The target is an SseB protein N-terminal domain-containing protein from Actinomycetes. Its site offers two strands for backbone pairing, flanked by helices and loops that mix hydrophobic and charged side chains.

Target sequence: MFRFLRRRDADTPAPVQADPAAEAAERAATFWAWWDENLPEIASALGDGEPQRIENLVADAVAGVHPDLTFSIEHGEKAAFALVISSQADPDLRPYTDAWMAAAPAADTLWEYHDSVPAVPDPTQVTVNLRGEKYPLEQVRVAAQVDEAEGLVDVAVYHPGFGALDDAARRALTFLPLDAALGERLAADRLGRVETAEAEPDGAIGLLELRELVRELDRNAQ

The starting design is a 66-residue minibinder: MRRSRADSLVEKSAEDLYNLVRGSDEPLAFFRFSNPKEDERGRRYRELSLFAESGTLYPAVVPDER

Structure prediction before any mutation:
Amino acid sequence: MFRFLRRRDADTPAPVQADPAAEAAERAATFWAWWDENLPEIASALGDGEPQRIENLVADAVAGVHPDLTFSIEHGEKAAFALVISSQADPDLRPYTDAWMAAAPAADTLWEYHDSVPAVPDPTQVTVNLRGEKYPLEQVRVAAQVDEAEGLVDVAVYHPGFGALDDAARRALTFLPLDAALGERLAADRLGRVETAEAEPDGAIGLLELRELVRELDRNAQ
Amino acid sequence: MRRSRADSLVEKSAEDLYNLVRGSDEPLAFFRFSNPKEDERGRRYRELSLFAESGTLYPAVVPDER
């Protein structure tokens, strides 16, 4: 042990320090080698309609990239499936998701890969089921207050079903529509304050109009 | 912005959520599964969301039984 520290002082290159980018690259390479080896089992479970068979298997591999990441397996935009990892808007995870994406294989007809949760194509066709009760996202109303100087928008989210929900369910139905409309990355970059509205706000807009407003703000701020 | 998925409704188990979707006769489109988290009392849980082909999303918080 002490001999290793002494080599730092000799005319050798500085000892290799823990480098977050190098560590992230190693974890990414480990994940993708594992993915290549296990893809037949993963595809089999999905083809059988039994994703529960591989939930923990994939979760363990994603935790190897970083323990705070989440993942999903979704329909791809072009491929049959998408493997998606999510940092949940934590900037400390960005080196790990960046390295993971940089090392990913090329997309093919079966698989594509994303380092953030994409927006849903039409969020107004989504319905949230909370314990058997349905909450159509087409009924979501949003008050948006744009701060052009900061490139942010503050939102208050309303759904007519909020009155029947406890605080935890209201929060879920506040954030899920925003993620559906904007996707994780755009929401993280452009949303400021997010509030649950107790009543429909004056001048409220729907999710598709919110998407367009935030996408325009993002284009102008770049 | 704060992530809110830890505040989702609690389910008894992941199997119960899957059975809820199967009982609705909706084909499953995709799922989302978090790594283990802890609540204020030290109880371990995961976030699991199922998305049916119909466009119905079933968000849940399930115990981590591993």

All structures and binding outcomes here are computed, not measured.

The first mutant, L9F+F31N+F33K+R46N, is predicted to bind far worse than the start. Binder F31 and F33 sit on the first strand, pairing with the backbone of target I73 and F71 while their rings cover the neighboring helix. Binder L9 touches target L130 and R131, and binder R46 is peripheral. The mutant has no reliable docked position. Losing both rings is a plausible cause, but no swap is tested alone.

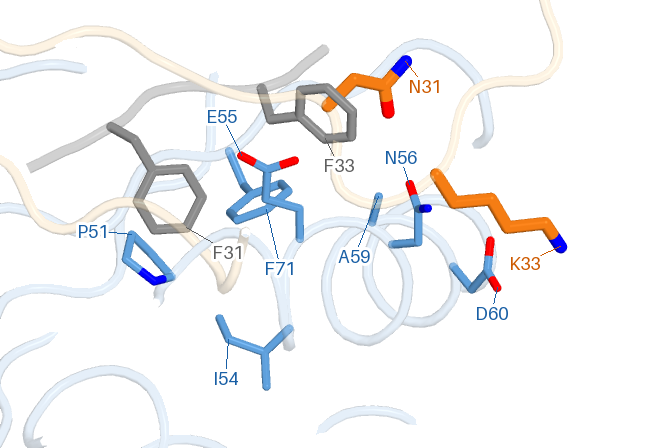
F31N+F33K overlaid on the earlier pose, with old side chains gray, new ones orange, and target residues including P51, I54, E55 and F71 blue. These views use one predicted model apiece and draw its polar contacts as dashes; a bond that most other predictions lack is treated as absent in the text.

With S24F, predicted binding is greatly reduced. Binder S24, in the helix, makes no lasting target contact, yet the mutant cannot be placed with confidence. The contacts do not explain this.

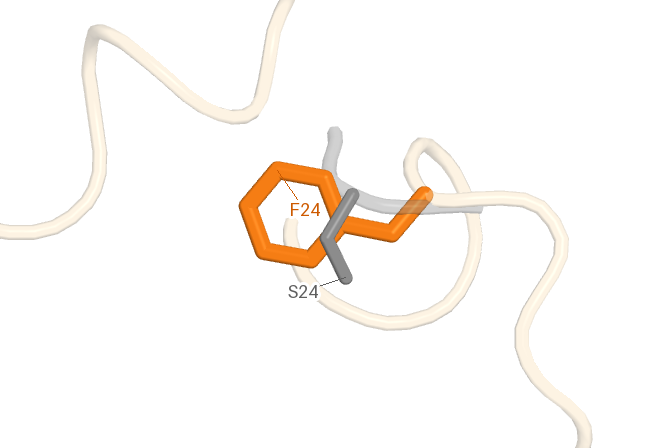
S24F, with no target residue near enough to draw.

Y18Q is expected to be a much weaker binder. From the binder's helix, Y18 lies against target P51, Q52 and E55 and hydrogen-bonds to E55. With glutamine, docking becomes uncertain. It can still form hydrogen bonds, so the broad ring is probably what is missed.

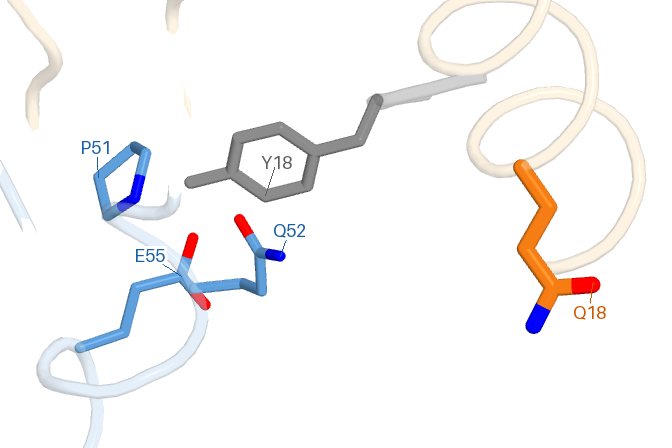
Y18Q overlaid on the earlier pose, beside target P51, Q52 and E55.

R3H+L28M+E47F+R66K is less likely to bind, by the model, and finds no convincing pose. Beforehand, binder L28 touches target P51 and binder R66 forms a salt bridge with target D60, both from loops, while binder R3 and E47 make little contact. The blame cannot be assigned to one swap.

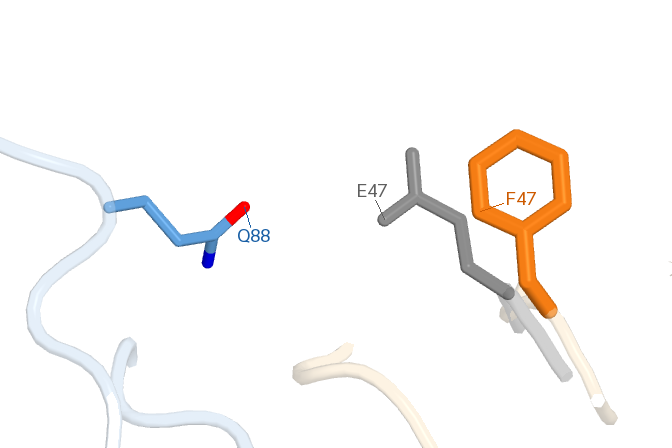
E47F overlaid on the earlier pose, near target Q88.

L57A is predicted to diminish binding. L57, on the binder's fourth strand, pairs with the backbone of target T127 and N129 and rests against V128 and L176. Alanine could make the same backbone bonds, but the complex becomes uncertain, suggesting that the pairing needs hydrophobic support.

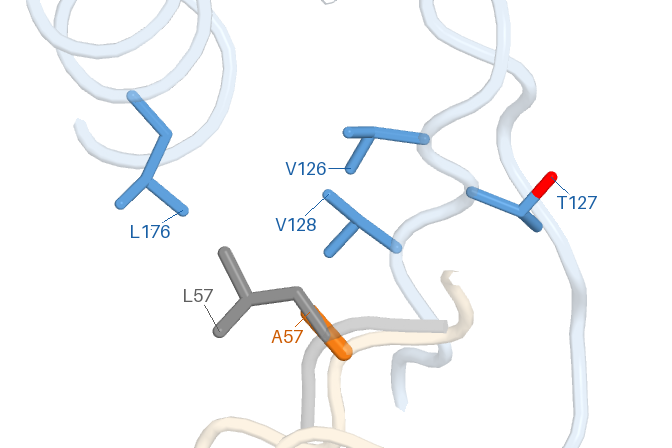
L57A beside target V126, T127, V128 and L176.

With N35P, predicted binding is improved. In the loop after the binder's first strand, asparagine hydrogen-bonds to the backbone of target P67 and L69. Proline instead nestles against D68, L69 and T70, and its rigid ring may steady the loop. Elsewhere, binder S8 and L9 gain contacts with target D166 and A168. This becomes the best design so far.

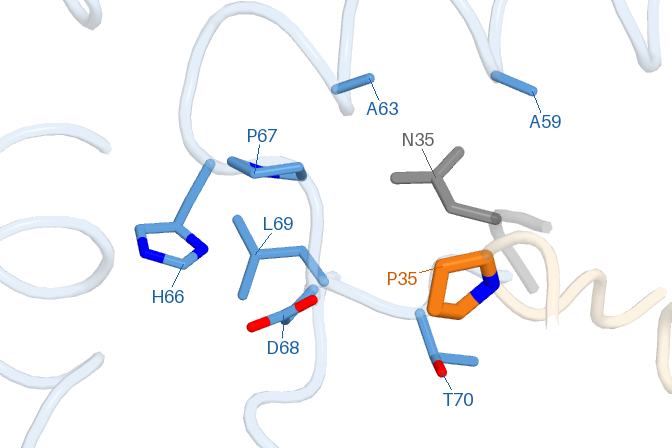
N35P beside target A63, P67, D68, L69 and T70.

Adding F30Y leaves predicted binding essentially unchanged. Either ring on the binder's first strand leans on target E74, and the hydroxyl finds no new partner. The swap is not kept.

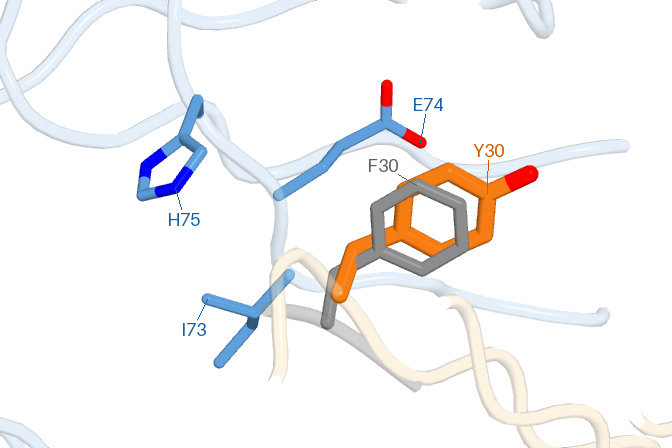
F30Y beside target I73, E74 and H75.

E26I is far less likely to bind, by the model. Binder E26 lies in a loop without a steady target partner, so the contacts cannot say why isoleucine leaves the docking unresolved.

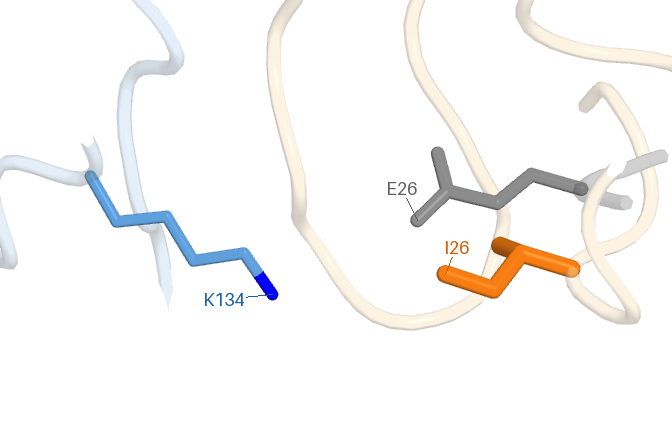
E26I near target K134.

R5A+A29P+F30Y+F33L is predicted to bind far better. Binder A5, in a loop, gains a backbone hydrogen bond with target A168, and binder P29 grazes a hydrophobic patch including target L46 and F81. Binder Y30 now spreads over target I73, E74, H75 and F81. Binder L33 keeps target E55 and F71 but loses A59. Since F30Y alone is neutral, the gain presumably needs at least one of the other swaps. All four join N35P in the best design so far.

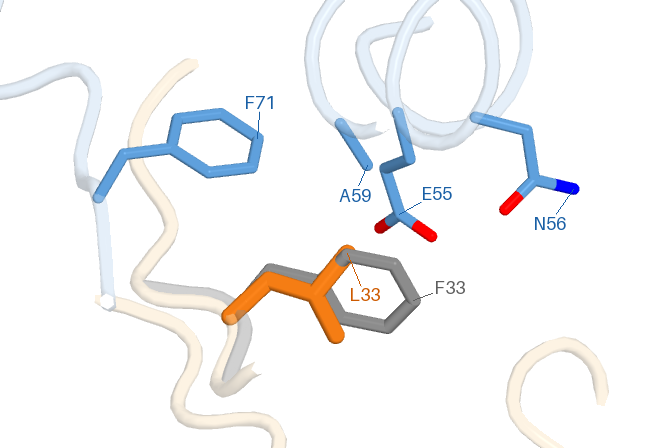
F33L beside target E55, N56, A59 and F71.

L33Y is predicted to boost binding. Tyrosine preserves the strand pairing with target F71, regains A59 and adds a hydrogen bond to N56. A long ring with a polar tip seems to suit this partly polar helix face. The swap is carried forward.

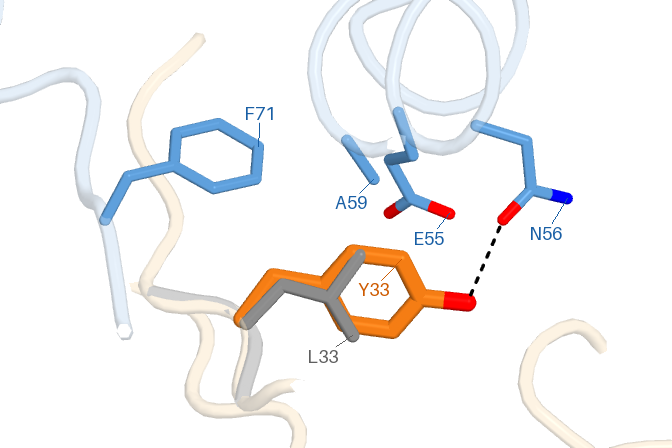
L33Y beside target E55, N56, A59 and F71.

D7S is expected to be a much weaker binder than the best design so far. This binder loop position keeps its backbone hydrogen bond to target R131, and serine adds a bond to target D166. That looks favorable, so the contacts leave the result unexplained.

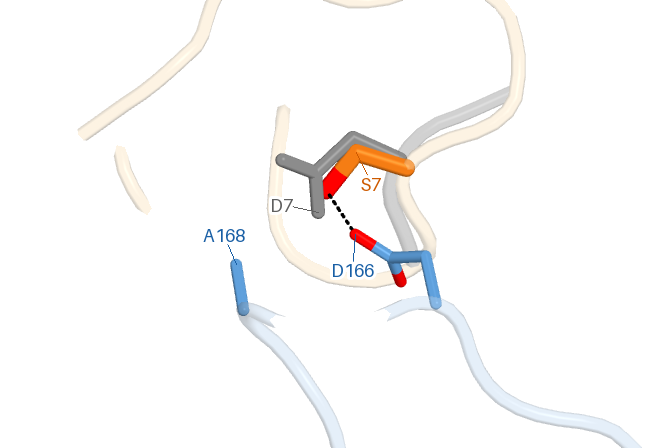
D7S near target D166 and A168.

For Y58F, predicted binding is reduced. Both rings, on the binder's fourth strand, touch target N129. However, binder L9 loses target A172 and binder F51 loses target E74, so removing the hydroxyl may subtly shift how the binder sits.

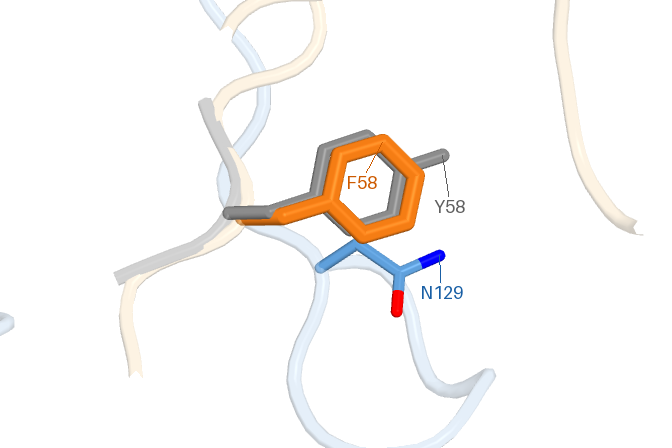
Y58F beside target N129.

L48A is predicted to diminish binding sharply. L48, on the binder's third strand, only brushes target E55, yet alanine leaves no dependable pose. The leucine may instead support the binder's own fold.

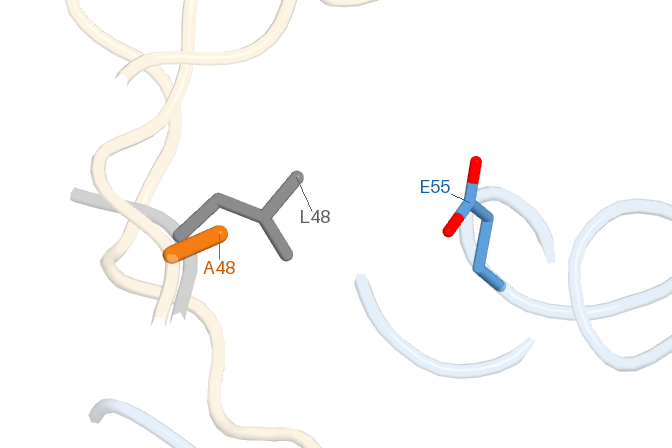
L48A near target E55.

L9W+E11Q+R32Y+F51L is predicted to bind far worse. In the binder's opening loop, W9 reaches target L130 and R131 but gives up A168, and Q11 loses a faint touch on target R131. On the binder's strands, Y32 hydrogen-bonds to target T70 but forfeits the salt bridge with E74, which binder L51 also fails to reach. Abandoning that glutamate may be costly, though the four effects cannot be separated.

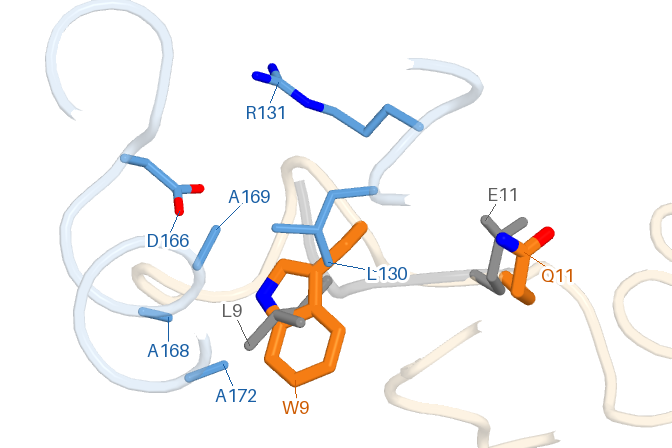
L9W+E11Q near target L130, R131, A168, A169 and A172.

With L48H, predicted binding is greatly reduced. Histidine gains a hydrogen bond to target E55, but binder L9 and F51 lose target A172 and E74, respectively. Together with L48A, this suggests that the position needs hydrophobic bulk more than a polar contact.

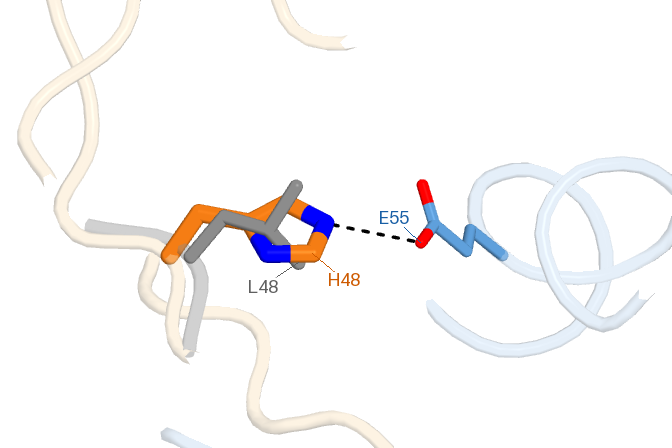
L48H beside target E55.

The best design overall carries R5A+A29P+F30Y+F33Y+N35P and is predicted to bind far better than the start, with a confidently modelled interface: MRRSAADSLVEKSAEDLYNLVRGSDEPLPYFRYSPPKEDERGRRYRELSLFAESGTLYPAVVPDER

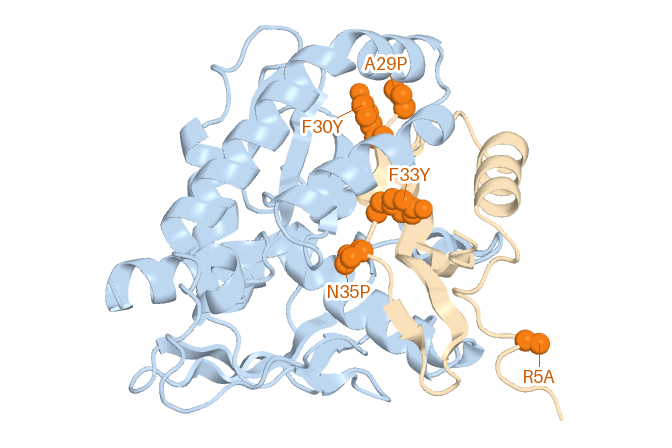
The final complex, with the target pale blue, the binder pale orange and the side chains of R5A+A29P+F30Y+F33Y+N35P as orange spheres.

The predictions favor a binder that pairs with both target strands and covers the surfaces beside them. On one side, binder F31 and Y33 pair with target I73 and F71 and, with binder Y18, lay aromatic rings around target E55. Proline suits binder position 35, while A5, P29 and Y30 are supported only as part of a group. On the other side, binder G55 and L57 pair with target T127 and N129, and the nonpolar side chains of binder L57 and P59 cover target L176. Binder L9 meets an alanine-rich target helix, and binder R32 and R66 supply positive charge for target E74 and D60.

The predictions disfavor shrinking binder Y18 or L57, putting alanine or histidine at 48, removing the hydroxyl of Y58, trading D7 for serine, and placing bulky hydrophobic residues at 24 or 26. An extra hydrogen bond does not by itself mean better predicted binding, and a residue with little target contact is not necessarily free to change.